Biochemist: This site on a MIF4G domain-containing protein from Rhipicephalinae mixes greasy helical surfaces with acidic side chains. A binder has to cover the former without stranding the latter away from water or a partner.

The target is: MFLDYVLLFCRELFSSRDEILRPSDQPTVRSRRWVAYVSFLAELLDGLSDAQAENIARLSRSGGAYAVKARSMLVLSTLICVSCHTMLQPPSLYNPTEMDCLKTALITAGAALEREAPERLSAVMREIQIALDTQRLPIRSRQVLQELMELKASGWQPSPSEQTYVATGTDR

The starting 71-residue minibinder, our first reference, is: MREFVKALKEAFLSKNLASPKEFVKELNKNIKKFDVKNKEKYEEVFKKFISGKISFKEYIRELLKVMFEDA

Predicted structure:
Amino acid sequence: MFLDYVLLFCRELFSSRDEILRPSDQPTVRSRRWVAYVSFLAELLDGLSDAQAENIARLSRSGGAYAVKARSMLVLSTLICVSCHTMLQPPSLYNPTEMDCLKTALITAGAALEREAPERLSAVMREIQIALDTQRLPIRSRQVLQELMELKASGWQPSPSEQTYVATGTDR
Amino acid sequence: MREFVKALKEAFLSKNLASPKEFVKELNKNIKKFDVKNKEKYEEVFKKFISGKISFKEYIRELLKVMFEDA
């Protein structure tokens, strides 16, 4: 299946991330490539999760499609969570571009991760809490991590525009 | 399969994967090389995205629909 090739490529990119996606000596290249990669993973998981919820009745006659979807969800959930772990490590933890990437990824895929991989998501949220409790964080990093804790606590609300307008209780 | 992965790695090293649009362009080239059904539907979705008619999020959802129609 073509999706299996796409996911194999995503795994290869992650495996080679320090050479290709996250070159330490090229911060502009890193911030463009890594962000594009993480965004692609998050949108794939969100789209697969959404298609599963909407199209189960239409896909019920295709047993092969369920198997492809199931293994694809596992691969994507794993890749997203290890990418989050990577961004939560110093020095990425102190980098505002990396924190914005983390925030966007979890806004996009958090609800799908909660449904499909709640244990992996819980591990990521635990890392966020530990960082908030133990690290001297730049203001942007602290803001992003606090917003993510509030989004998790609110059950990954169906996305209000800019995700905080109406929920003053989840703001600041 | 390994030829597909190698070609995408080489494109990525040339910075063709520096944005969602560049990533989609390389995927579409490889759809044409890969023996997939419904190549016309993949091309239709691609053209919508490149012309700005649909967002990246919408492109991914349409792409997945075409993939599962083949199953």

Structural biologist: All the structures and binding effects here come from computation, not measurement.

Biochemist: Take L8M with K15R. Binder L8, in helix 1, rests on target F9, and loop residue K15 grazes target R33. What does the pair do to binding?

Structural biologist: Nothing notable; predicted binding holds steady, and the reference stays. M8 and R15 keep the same partners, plausibly because each preserves the old chemistry, though binder F34 loses target F2 and Y5.

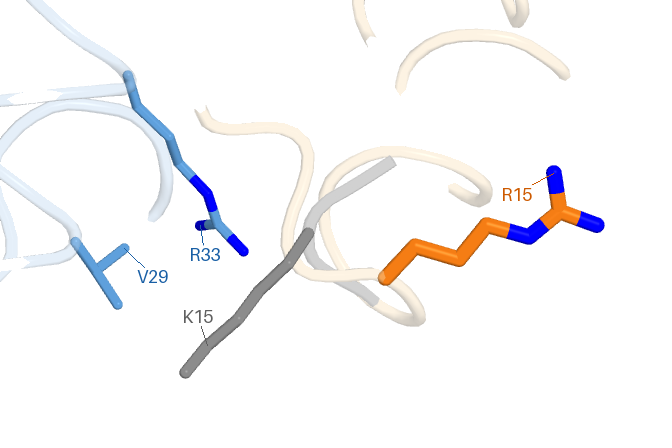
K15R beside target V29 and R33, with the old side chain gray, the new one orange and target residues blue. Only one of the repeated predictions is pictured each time, with dashes for its possible hydrogen bonds; the text goes by what most predictions agree on, which may be fewer bonds.

Biochemist: In binder helix 2, I31 touches target F2, and F34 touches target F2 and Y5. Is the I31F/F34I mutant's binding stronger or weaker?

Structural biologist: Weaker, by prediction, so we drop it. F31 still meets target F2, but I34 keeps only Y5, and binder F4 also loses F2. Composition is unchanged, which suggests that the placement of bulk matters.

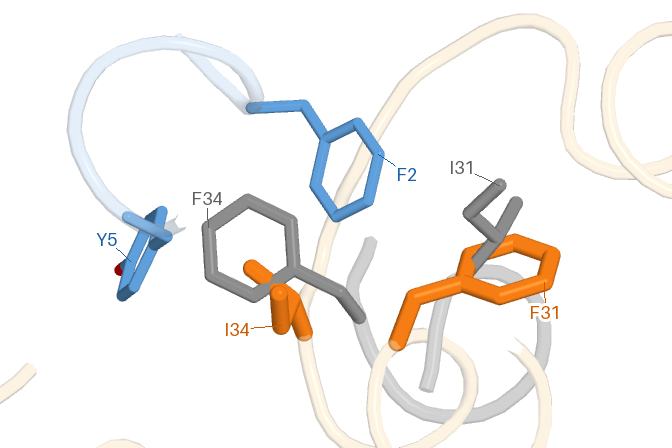
I31F and F34I with target F2 and Y5.

Biochemist: Binder P20, in helix 2, has no lasting contact, and terminal A71 touches target M1. How do P20V and A71L alter the interaction?

Structural biologist: The modelled interaction is enhanced, and this becomes the reference. V20 meets target A36, L71 reaches target A65 and V68 as well as M1, and binder R61 gains a salt bridge to target E43. Wider hydrophobic coverage may explain it, through either mutation or both.

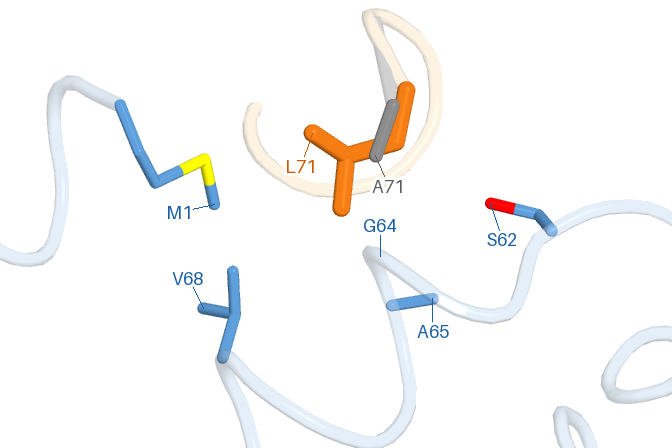
A71L among target M1, S62, G64, A65 and V68.

Biochemist: The binder's own M1 lies against target Y5 and L8, and its helix 2 residue F23 against target F9, L13 and F40. Would M1E with F23M strengthen the grip?

Structural biologist: No, predicted binding stays roughly where it was, and neither is kept. E1 retains target Y5, while M23 contacts target A36, Y37 and F40. Long, flexible methionine may be a passable substitute for the ring.

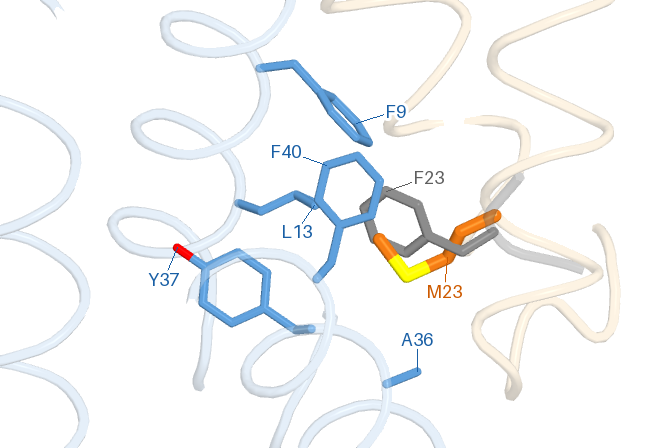
F23M with target F9, L13, A36, Y37 and F40.

Biochemist: In binder helix 4, F56 touches target S39, F40 and E43, while F68 touches target M1, L3, L48, A65 and V68. What do F56Y and F68L do?

Structural biologist: They strengthen predicted binding, and both carry forward. Y56 keeps target S39 and E43, whereas L68 only brushes target L3, L48, A51, L59 and V68. A hydroxyl may suit the polar neighbours of position 56, and leucine may fit more easily, but the contacts don't clearly explain the gain.

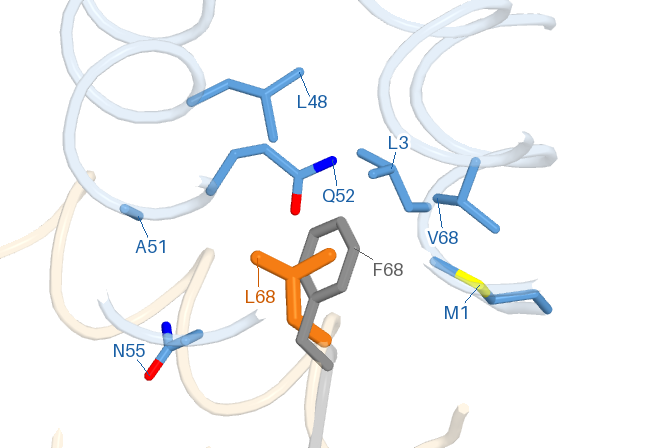
F68L near target M1, L3, L48, A51 and V68.

Biochemist: Consider A18S, E40D and V45A. Binder loop residue A18 touches target R32, while E40 and V45, in binder helix 3, have no regular target partner. Stronger or weaker?

Structural biologist: Stronger in the model, giving a new reference. S18 stays against R32, D40 and A45 remain off the interface, and binder F12 gains packing against target R33. The benefit may be indirect, and I can't assign it to one mutation.

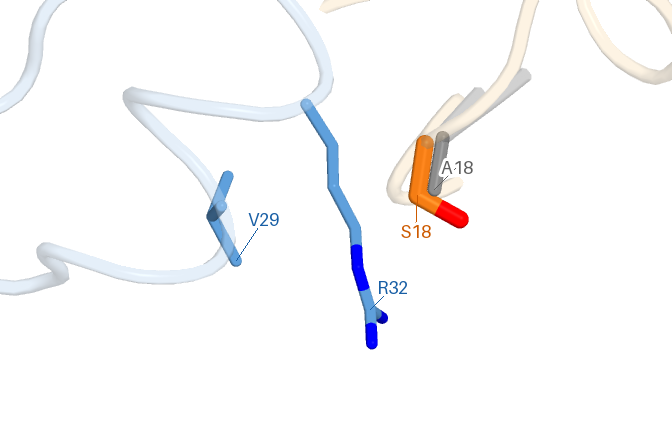
A18S beside target V29 and R32.

Biochemist: Binder V36, in a loop, and Y42, in helix 3, both lean on target F2. How do V36I and Y42R alter the interaction?

Structural biologist: The computed interaction is greatly diminished, so the reference stands. I36 still touches F2, but R42 makes no stable contact. Replacing an aromatic neighbour of F2 with a charge is a plausible cause, although V36I could contribute.

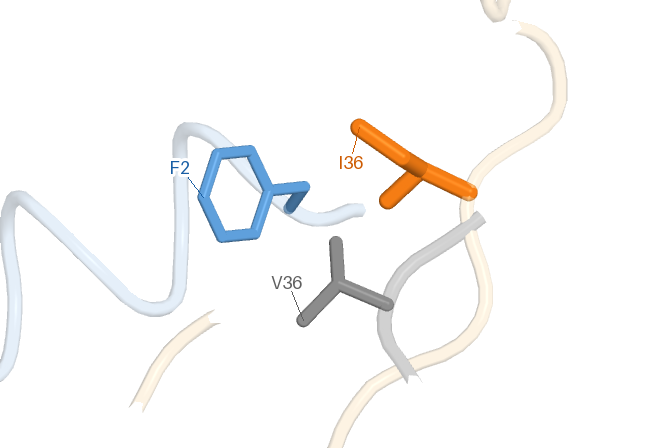
V36I beside target F2, with the old binder laid onto the new pose.

Biochemist: Neither L27 nor N30, in binder helix 2, consistently touches the target in this reference. Would L27F with N30Q strengthen the grip?

Structural biologist: Yes, predicted binding strengthens, and this mutant becomes the reference. F27 reaches target F2 and V6, while Q30 stays out of contact. Binder K9 also gains hydrogen bonds to target S16 and the E12 backbone. The larger ring probably fills hydrophobic space, though its effect isn't isolated.

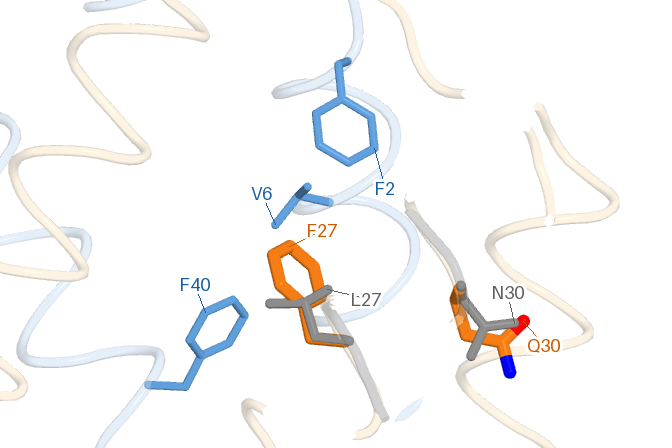
L27F and N30Q with target F2, V6 and F40.

Biochemist: In binder helix 4, L64 sits on target L44, G47 and L48, and E69 on target I56. What do L64F and E69M do to binding?

Structural biologist: They are predicted to weaken it sharply, and are discarded. F64 adds target L3 to the old contacts, while M69 leaves I56. The ring may be too bulky where the helices approach at G47, or losing the glutamate may be costly.

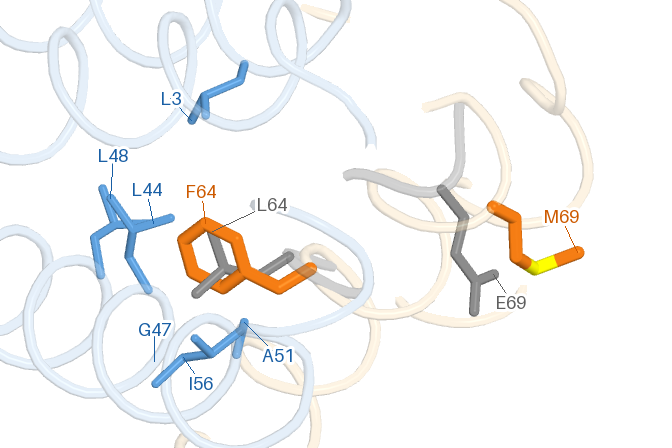
L64F and E69M with target L3, L44, G47, L48 and I56.

Biochemist: Binder F23 now touches target F9 and F40, and binder L64 has the same partners as before. Is F23I with L64I stronger or weaker?

Structural biologist: Weaker, the prediction says, so neither stays. I64 keeps leucine's partners, but I23 touches only target A36. Isoleucine, branched close to the backbone, seems too short to reach the target's rings from there.

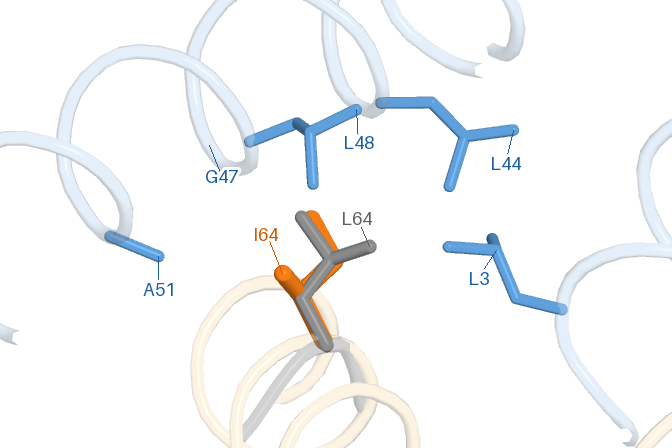
L64I with target L3, L44, G47, L48 and A51.

Biochemist: Binder V20 now skims target A36 and S39, and binder L68 lies on target A53 and I56. How does restoring the starting residues, with V20P and L68F, alter the interaction?

Structural biologist: It is greatly diminished in the model, and we keep the reference. P20 grazes A36, and F68 contacts target L3, L48, L59, A65, V68 and K69. Despite that broad packing, distant binder K9 loses its hydrogen bonds, so the pair may shift how the whole binder sits.

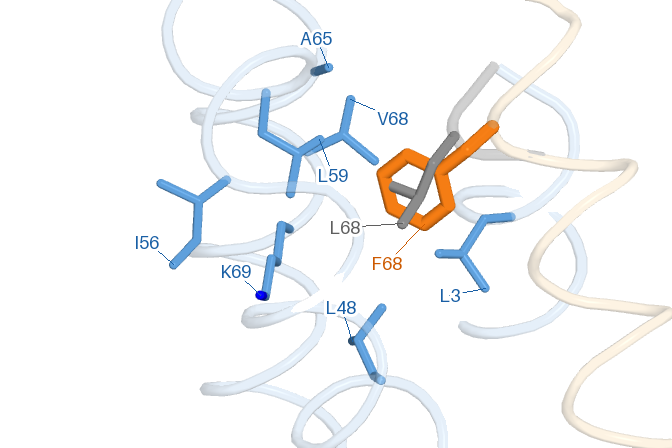
L68F among target L3, L48, I56, L59, A65, V68 and K69.

Biochemist: Binder K9, in helix 1, touches target F9 and forms a salt bridge with target E12, besides those hydrogen bonds. Binder Y42 touches target F2. Would K9Y with Y42I strengthen the grip?

Structural biologist: No, the predicted grip is far weaker, and the mutant is set aside. Y9 hydrogen-bonds to target S16 and touches I20 but cannot pair charges with E12, while I42 loses target F2. Either loss could account for the drop.

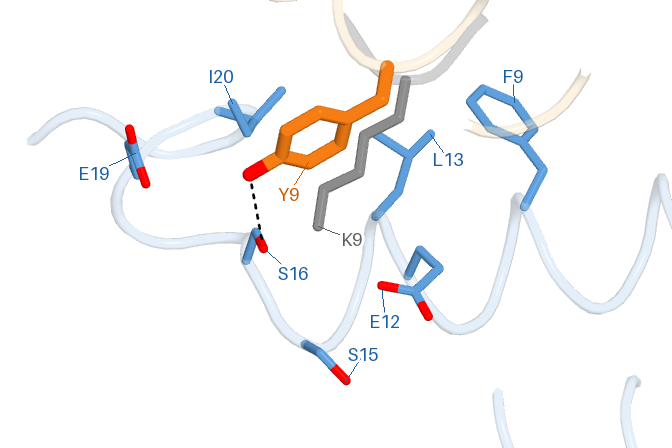
K9Y with target F9, E12, S16 and I20.

Biochemist: Take F23Y, Y56A and I60E. Binder F23 meets target F9 and F40, Y56 meets target S39 and E43, and helix 4's I60 meets target F40, E43 and L44. What happens to binding?

Structural biologist: It is predicted to weaken greatly, so the reference holds. The model finds no reliable placement, leaving no new contacts to describe. I suspect the cost of burying glutamate beside acidic E43, though the added hydroxyl or lost ring could also matter.

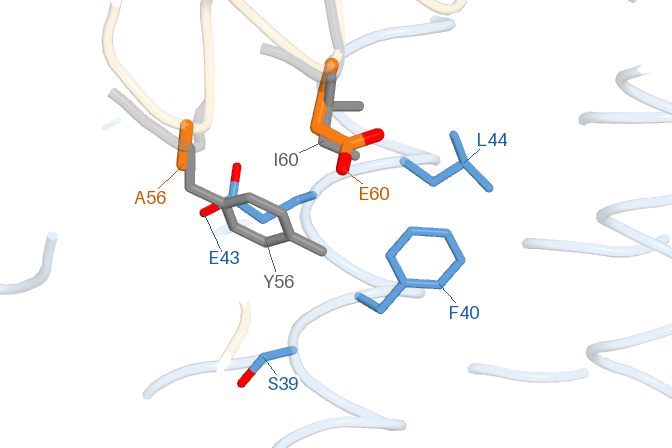
I60E and Y56A with target S39, F40, E43 and L44.

Biochemist: Binder V5, in helix 1, touches target Y5, L8 and F9, while binder F23 spans target F9 and F40. Is V5I with F23V stronger or weaker?

Structural biologist: Computed binding is weaker, and we leave both behind. I5 keeps valine's partners, but V23 merely grazes target A36. That again suggests a need for reach: phenylalanine and methionine get to F40, whereas isoleucine and valine don't.

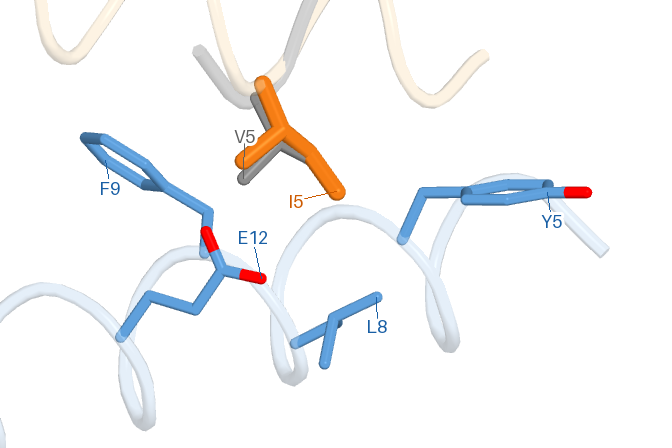
V5I with target Y5, L8, F9 and E12.

Biochemist: Binder S18 brushes target R32. Binder R61, in helix 4, lies against target G47 and D50, with salt bridges to D46 and D50. How do S18Y and R61H alter the interaction?

Structural biologist: The predicted interaction is diminished, so neither is adopted. Y18 contacts target V29 and R32, and H61 keeps the packing without the salt bridges. Shorter, mostly neutral histidine probably serves this acidic patch poorly.

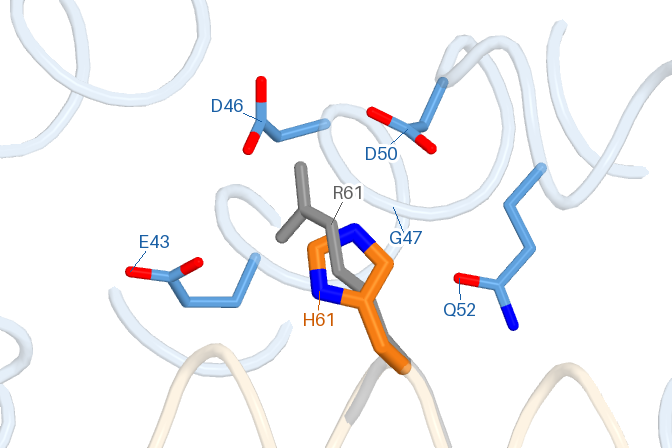
R61H with target E43, D46, G47, D50 and Q52.

Biochemist: Which design comes out best overall?

Structural biologist: The one carrying A18S, P20V, L27F, N30Q, E40D, V45A, F56Y, F68L and A71L. It is predicted to bind far better than the start, with a confidently modelled interface.

Its sequence is: MREFVKALKEAFLSKNLSSVKEFVKEFNKQIKKFDVKNKDKYEEAFKKFISGKISYKEYIRELLKVMLEDL

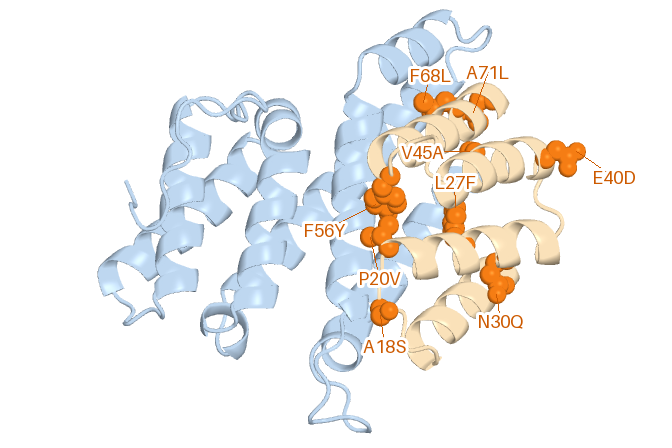
The final complex, with the target pale blue, the binder pale orange and side chains that differ from the start as orange spheres.

Biochemist: So what does this target want from a binder?

Structural biologist: The mutations come in groups, so individual preferences are inferences. The predictions favor hydrophobic cover for the target's rings: binder F27, Y42, I31 and V36 around target F2, a long nonpolar residue at binder 23 reaching target F40, and binder I60 alongside. They favor positive partners for the acids, with binder K9 facing target E12, and binder K57 and R61 facing target E43, D46 and D50. Along the binder's last helix and tail, they favor tyrosine at 56 and leucines at 64, 68 and 71, accompanied by valine at 20.

They disfavor mutants with short, branched residues at binder 23, an acid at 60, no ring at 42, or no positive charge at 9 or 61. Bulk helps only where it seems to fit: the mutant with phenylalanine at 27 improves predicted binding, while those introducing it at 64 or 68 fare far worse, even though the ring touches more of the target.